# Tuning a minibinder against a CoA-binding domain protein

The target is a CoA-binding domain-containing protein from an unclassified Marinobacterium: MLDKILNAFRNSKWRGSSFIIVGIDFVEHQLAQALLERGGKIIAFIDDEPWSHKTEMLGAPLRYPSEIEALAQRHDVQAVVTFNQRAELLPDECIQQLSSMNIPTVQMDPNLSLEEQLNTISSTLASYEQK

The starting binder is a helical protein of 89 residues: SLLRRVLERYVERNKRRIRDALPDDPEKAERVIERLNAAAEKTLARAEREGLTPEQMMKAFFKELVEIYSEVENEKMEFLAYLVLKMLQ

The two are predicted to dock like this:
Amino acid sequence: MLDKILNAFRNSKWRGSSFIIVGIDFVEHQLAQALLERGGKIIAFIDDEPWSHKTEMLGAPLRYPSEIEALAQRHDVQAVVTFNQRAELLPDECIQQLSSMNIPTVQMDPNLSLEEQLNTISSTLASYEQK
Amino acid sequence: SLLRRVLERYVERNKRRIRDALPDDPEKAERVIERLNAAAEKTLARAEREGLTPEQMMKAFFKELVEIYSEVENEKMEFLAYLVLKMLQ
């Protein structure tokens, strides 16, 4: 009973939270899968190559970096997450635009464990709520 | 040429992906990259000889990549094979 209650709480921790994930490589897929498993949603993955844009990843569409602001305006996006090796897809102007919409950009260290990555997102969102 | 530029841009991105997938075995990463380069030159030569479009050339290259990536027993390399398979759809 208690174990089922704790698992249900953990598996719904991110309910109501939606994310844009920058990149389509292994680390992005792994984090996105963890967010989905915990009740979150992925609005889109961001990639700049045309060869990938006919497909979906984990049920979410692939979109170009130029679409990030429009996606953020159309959806209730809690954060945009980018790993350090794909930071080039999220230029400073885009970060500033997202900040003006009260949407944090989380620059993730791919060497963090999955739980540490989730905690980083949690801490960032908590910090934004206290502003 | 346009064909070479298109193929080389994609190849350079994938060299980074391979190195990122095999951070603890850089000699294996470089061996995979050698196969990647060989497959790229083979594909480009065919594409120029047969007058393939960039799309036709890249589909042919993706088929080579699936074989190369699938032979490496590593979960990140298996993910790269999966990703390339999605591009063939």

The site combines the target's aromatic F26, H29 and W51 with acidic D25, D47, D48 and E49 and a loop running through T55 and E56. Binder helix 1 faces the acids, helices 1, 3 and 4 meet at W51, and helix 4 also reaches across I24, F26 and H29.

All structures and binding effects here are model predictions, so experiments might show something different. Swaps always name binder residues, and each mutant is compared with the parent sequence, the best design so far.

## Around the target's W51 and F26

What happens with Y10R/P23E/Q56E? The mutant comes out behind in the prediction. Like the tyrosine, R10 lies against the target's E49 and W51, and it adds a salt bridge to E49. But binder V6 and M87 lose W51, so the new charge pair may come at the cost of nonpolar packing. The other swaps make no lasting target contact.

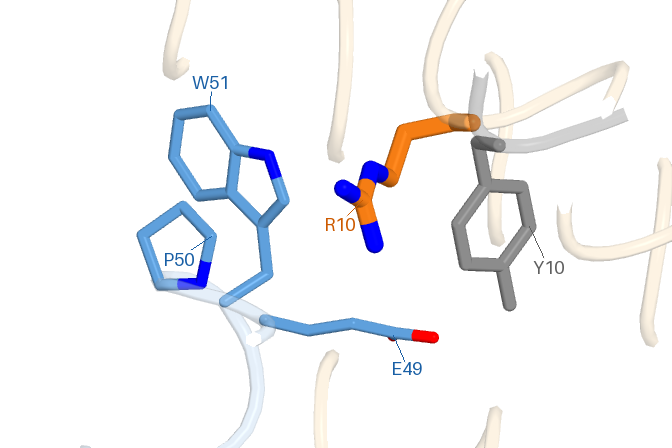
Y10R beside the target's E49 and W51, with the old side chain gray, the new one orange and target residues blue. The close-ups each come from a single predicted structure, whose polar contacts are dashed; some don't hold up in repeat predictions, and the text doesn't count them.

How does R16N/K76R/L83K fare? It is a poorer predicted binder. K83 trades leucine's packing on the target's I24 for a hydrogen bond to its backbone and a salt bridge to D25. N16 gives up a salt bridge to the target's E88, while R76 still rests on F26. Binder K86 also loses the T55 loop, leaving several possible causes.

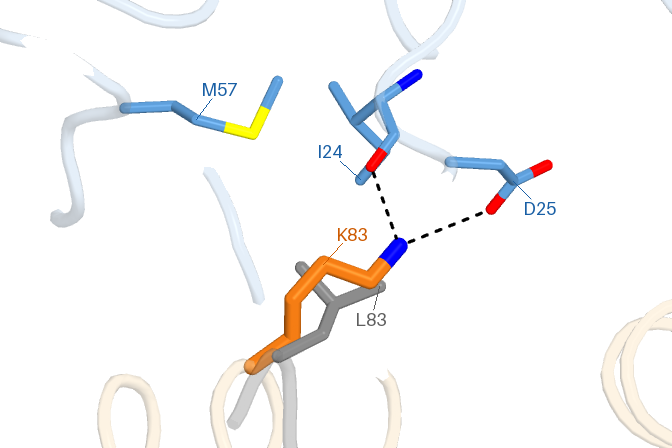
L83K near the target's I24, D25 and M57.

What about F62W/F79M/K86Y? It scores far below the parent sequence, with no reliable bound structure. In the parent, F62 touches the target's W51, F79 spans I24, D25, F26 and H29, and K86 holds the T55 loop. Disturbing these supports together may be too much.

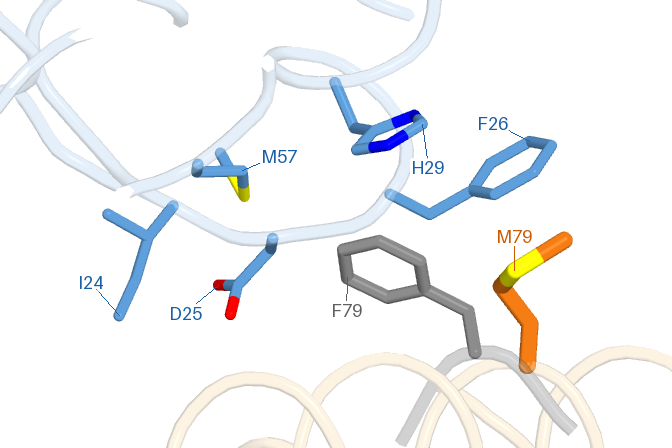
F79M with the target's I24, D25, F26 and H29.

Where does E55S/A81F/M87R land? The calculation disfavors it. Methionine lay against the target's W51 and S52; arginine keeps W51, hydrogen-bonds to S52 and pairs with E49. However, binder L83 and K86 lose their packing on I24 and T55, perhaps because a charged group is awkward here. Neither S55 nor F81 engages the target.

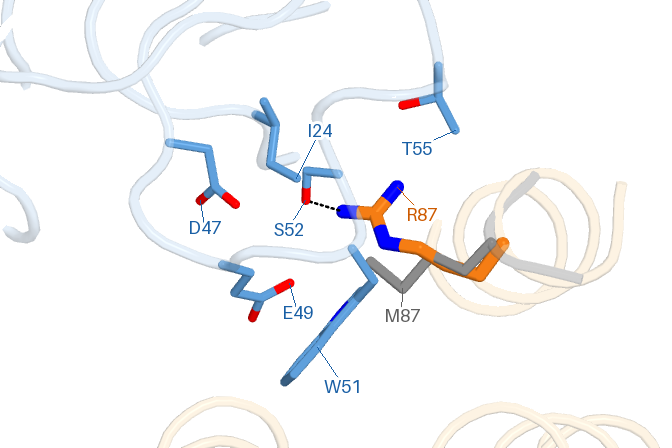
M87R among the target's E49, W51 and S52.

## The acidic patch and the T55 loop

What does R13A/D20S/K86Y do? It is expected to be a much weaker binder. R13 formed salt bridges with the target's D47, D48 and E49, whereas alanine only grazes E49. Y86 rests on T55 but lacks lysine's hydrogen bond to the E56 backbone, and S20 loses a faint touch on Q85. Leaving the acid cluster without its positive partner is a plausible cause, though untested alone.

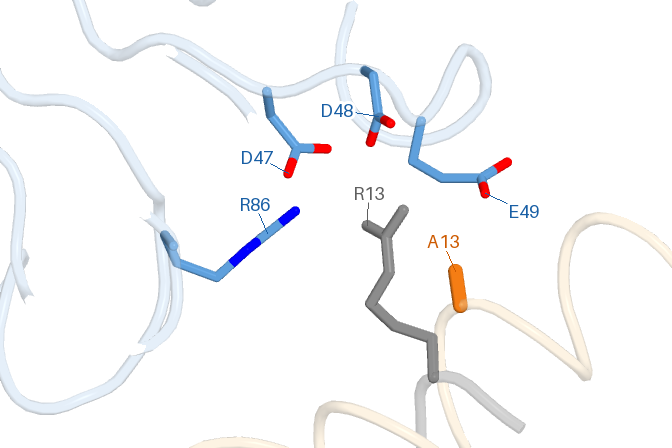
R13A facing the target's D47, D48 and E49.

And Y10H/M58E/K86H? This mutant scores below the parent sequence. H86 preserves the contacts with the target's T55 and E56 backbone. Around W51, though, H10 hardly reaches the ring, E58 loses methionine's contact, and binder V6 pulls away. Polar side chains probably cover this tryptophan less well.

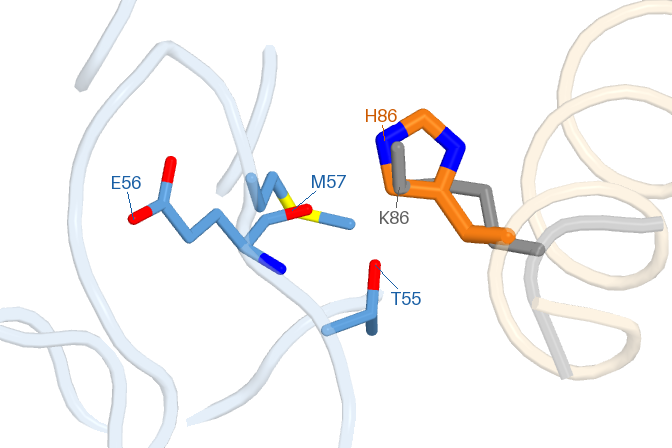
K86H alongside the target's T55 and E56.

How does R17K/F62G/K86H compare? The prediction puts it behind. K17 keeps arginine's salt bridge to the target's D25, and H86 hydrogen-bonds to T55 and the E56 backbone. The likelier problem is G62, which removes a ring from W51 and may loosen helix 3.

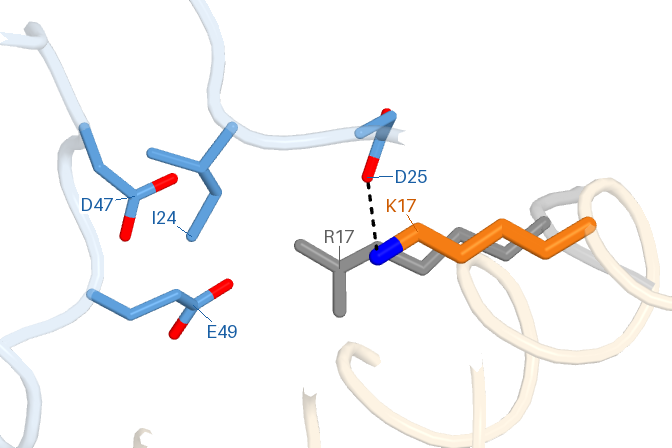
R17K near the target's D25, D47 and E49.

What follows from R13Y/R17N/K86G? The result is a weaker predicted binder. Y13 hydrogen-bonds to the target's D47 and N17 to its R86, but both arginines' salt bridges are gone, and G86 scarcely meets T55. Neutral hydrogen bonds seem a poor substitute for positive charge on this acidic surface.

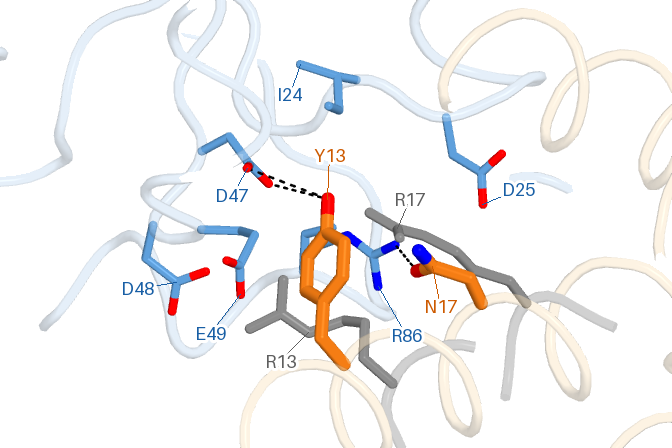
R13Y and R17N with the target's D25, D47, E49 and R86.

## Helix 4 and its neighbors

What is the effect of F79Y/K86E/Q89R? It scores about level with the parent sequence, which stays in place. Y79 retains ring packing on the target's D25, F26 and H29, and hydrogen-bonds to the I24 backbone. E86 loses the bond to E56, and R89 loses a slight touch on T55. Either lysine is dispensable at binder position 86 or another swap offsets its loss.

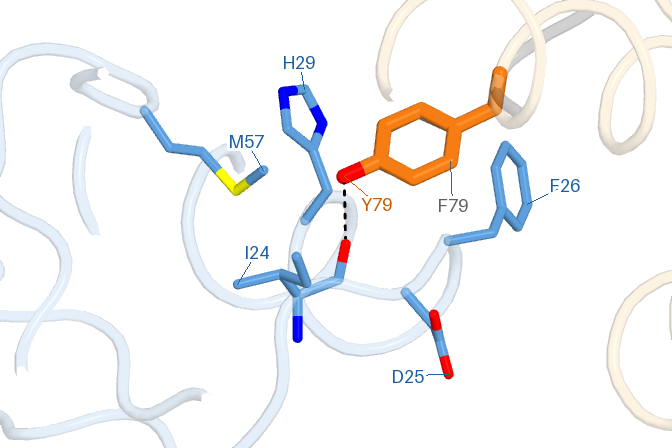
F79Y against the target's I24, D25, F26 and H29.

How about Y10F/K76S/L83F? It is disfavored by the calculation. F83 extends from the target's I24 to S52, T55 and M57, and S76 still touches F26. Yet F10 keeps only E49, losing W51, and binder K86 no longer rests on T55. A wider footprint does not guarantee a better fit.

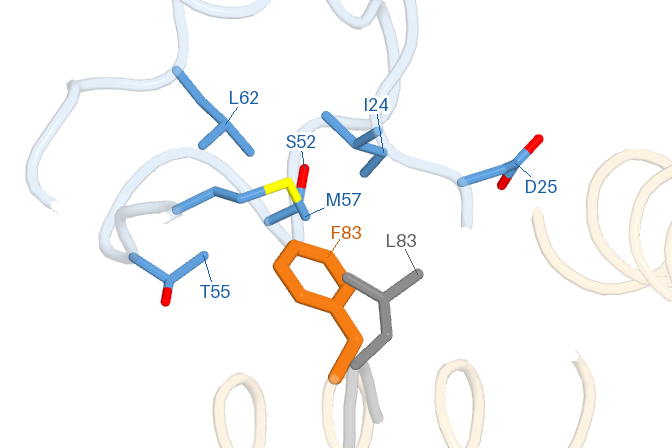
L83F among the target's I24, S52, T55 and M57.

What becomes of K76W/F79N/K86Y? It comes out far behind, and the prediction finds no dependable placement. Small, polar N79 replaces the ring spanning the target's F26 and H29, while bulky W76 replaces a lysine lying on F26. Both mutants lacking a ring at binder position 79 lose a reliable placement, but both also carry K86Y, which has accompanied a large drop every time.

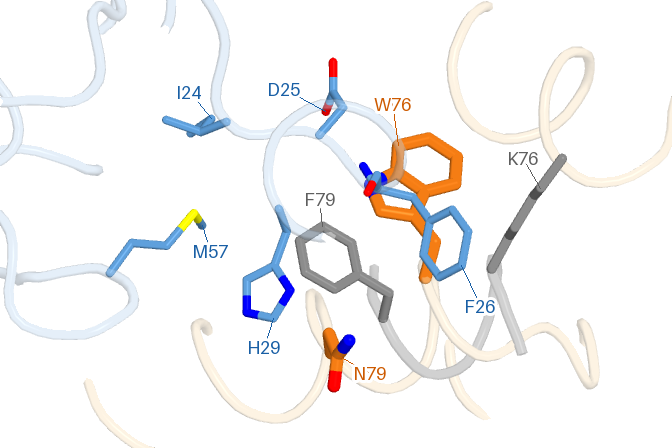
F79N and K76W, laid onto the parent's pose, near the target's F26 and H29.

## The W51 pocket and the binder's framework

Where does Y10R/A38E/L52M stand? It is expected to bind more weakly. R10 again pairs with the target's E49, this time without touching W51. Since the other swaps lie away from the target, the result suggests that tyrosine suits this position better than an extra charge does.

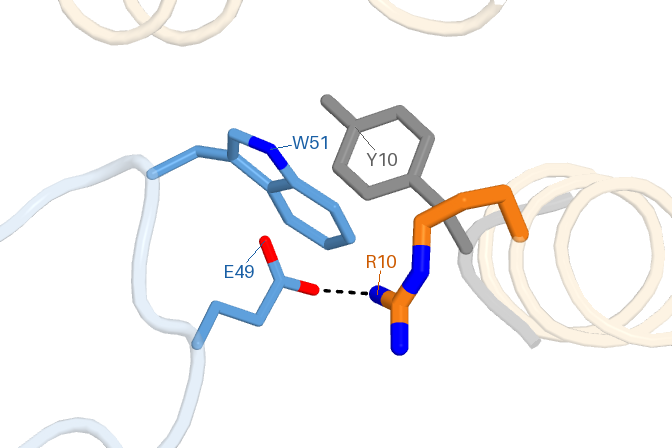
Y10R next to the target's E49 and W51.

What does Q56E/E71A/M87L bring? It comes out ahead in the prediction and becomes the parent sequence. L87 keeps methionine's packing on the target's W51 and S52 with a less flexible side chain, which may help. Binder E55 gains a salt bridge to the target's K54, although R13 loses D48. Binder E56 and A71 make no steady target contact, and no swap can be credited alone.

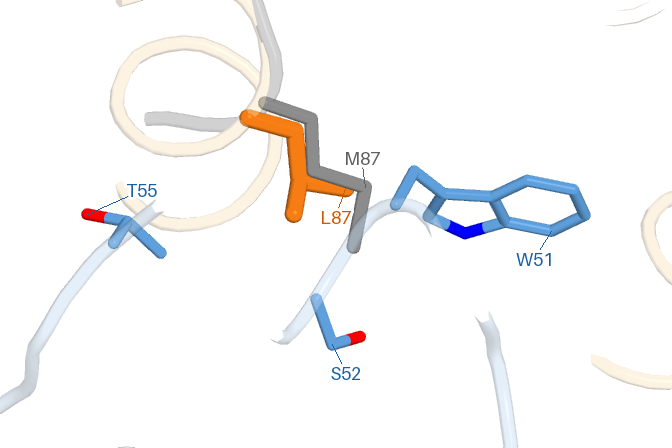
M87L beside the target's W51, S52 and T55.

How does E55L/E75F/L87Q perform? It is a far poorer predicted binder than the new parent. L55 forfeits the salt bridge to the target's K54, and F75 lies on F26 as glutamate did. Q87 touches W51 and hydrogen-bonds to S52, but, like arginine earlier, puts a polar group where a nonpolar one seems preferred.

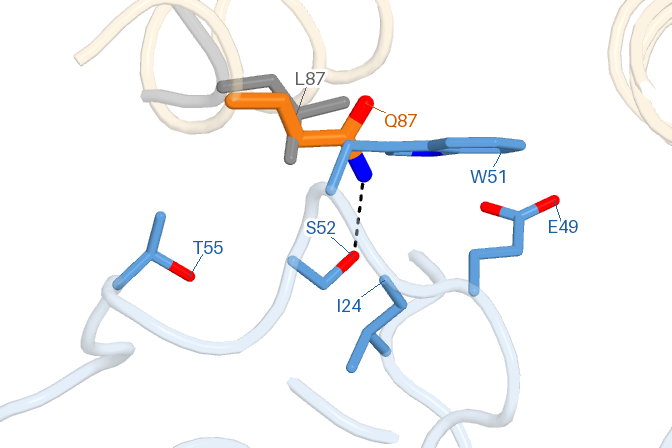
L87Q near the target's W51 and S52.

And Y10L/L83F/L87F? The calculation strongly disfavors it. L10 keeps the target's W51 but loses E49. F83 spreads from I24 onto W51, T55 and M57, while F87 keeps W51 and loses S52. Neighboring phenylalanines may crowd this pocket, so being hydrophobic appears insufficient.

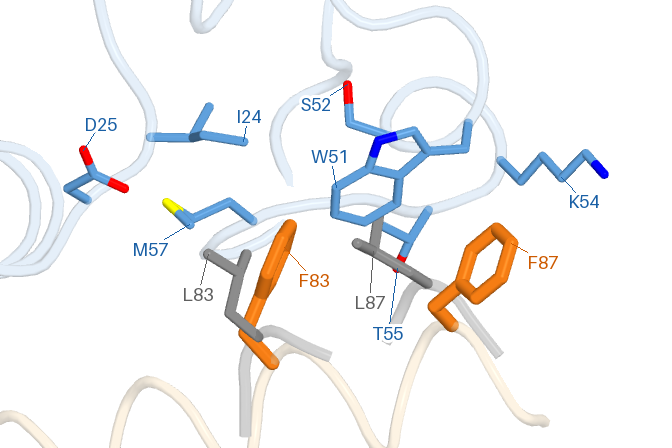
L83F and L87F around the target's I24, W51, S52 and T55.

What comes of N37E/N74G/V84A? It scores above the parent sequence and replaces it. None of these positions holds a target contact before or after. Elsewhere, binder R13 gains a salt bridge to the target's D25 and Y82 meets H29, while L83 leaves I24. Glycine may ease the turn into helix 4, and glutamate and alanine suit helices, but the contacts do not establish a cause.

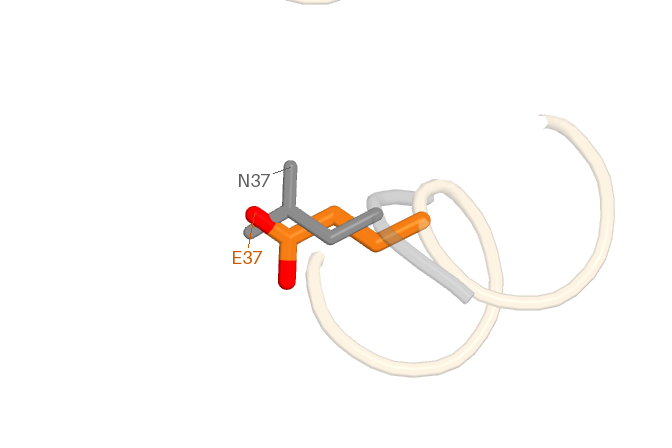
N37E, with no target residue close enough to be drawn.

## What this target wants

The best design carries N37E/Q56E/E71A/N74G/V84A/M87L. It has a confidently modelled interface and is a far better predicted binder than the start: SLLRRVLERYVERNKRRIRDALPDDPEKAERVIERLEAAAEKTLARAEREGLTPEEMMKAFFKELVEIYSAVEGEKMEFLAYLALKLLQ

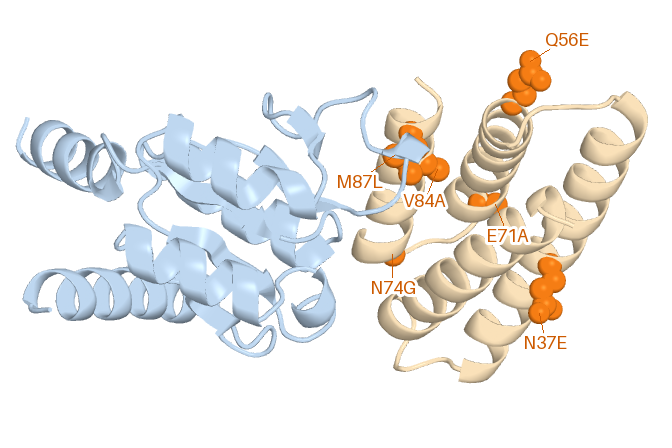
The final complex, with the target pale blue, the binder pale orange and side chains changed from the start as orange spheres.

The predictions favor surrounding the target's W51 with binder V6, Y10, M58, F62 and a flexible or medium-sized nonpolar residue at 87, leucine in the best design. They favor positive charge at binder positions 13 and 17 for the target's D25, D47 and E49, and phenylalanine or tyrosine at 79 across F26 and H29. At the edges, binder E55 pairs with the target's K54, and K86 holds the E56 backbone, though that lysine may be replaceable.

Designs fare worse in the calculation when they replace Y10, neutralize R13, strip nonpolar cover from W51, or put lysine or phenylalanine at 83, a polar or aromatic residue at 87, or tyrosine at 86. Because swaps came in groups, these are patterns rather than isolated effects. Overall, the predictions favor preserving the central contacts while making conservative changes at the interface and adjusting the framework behind it.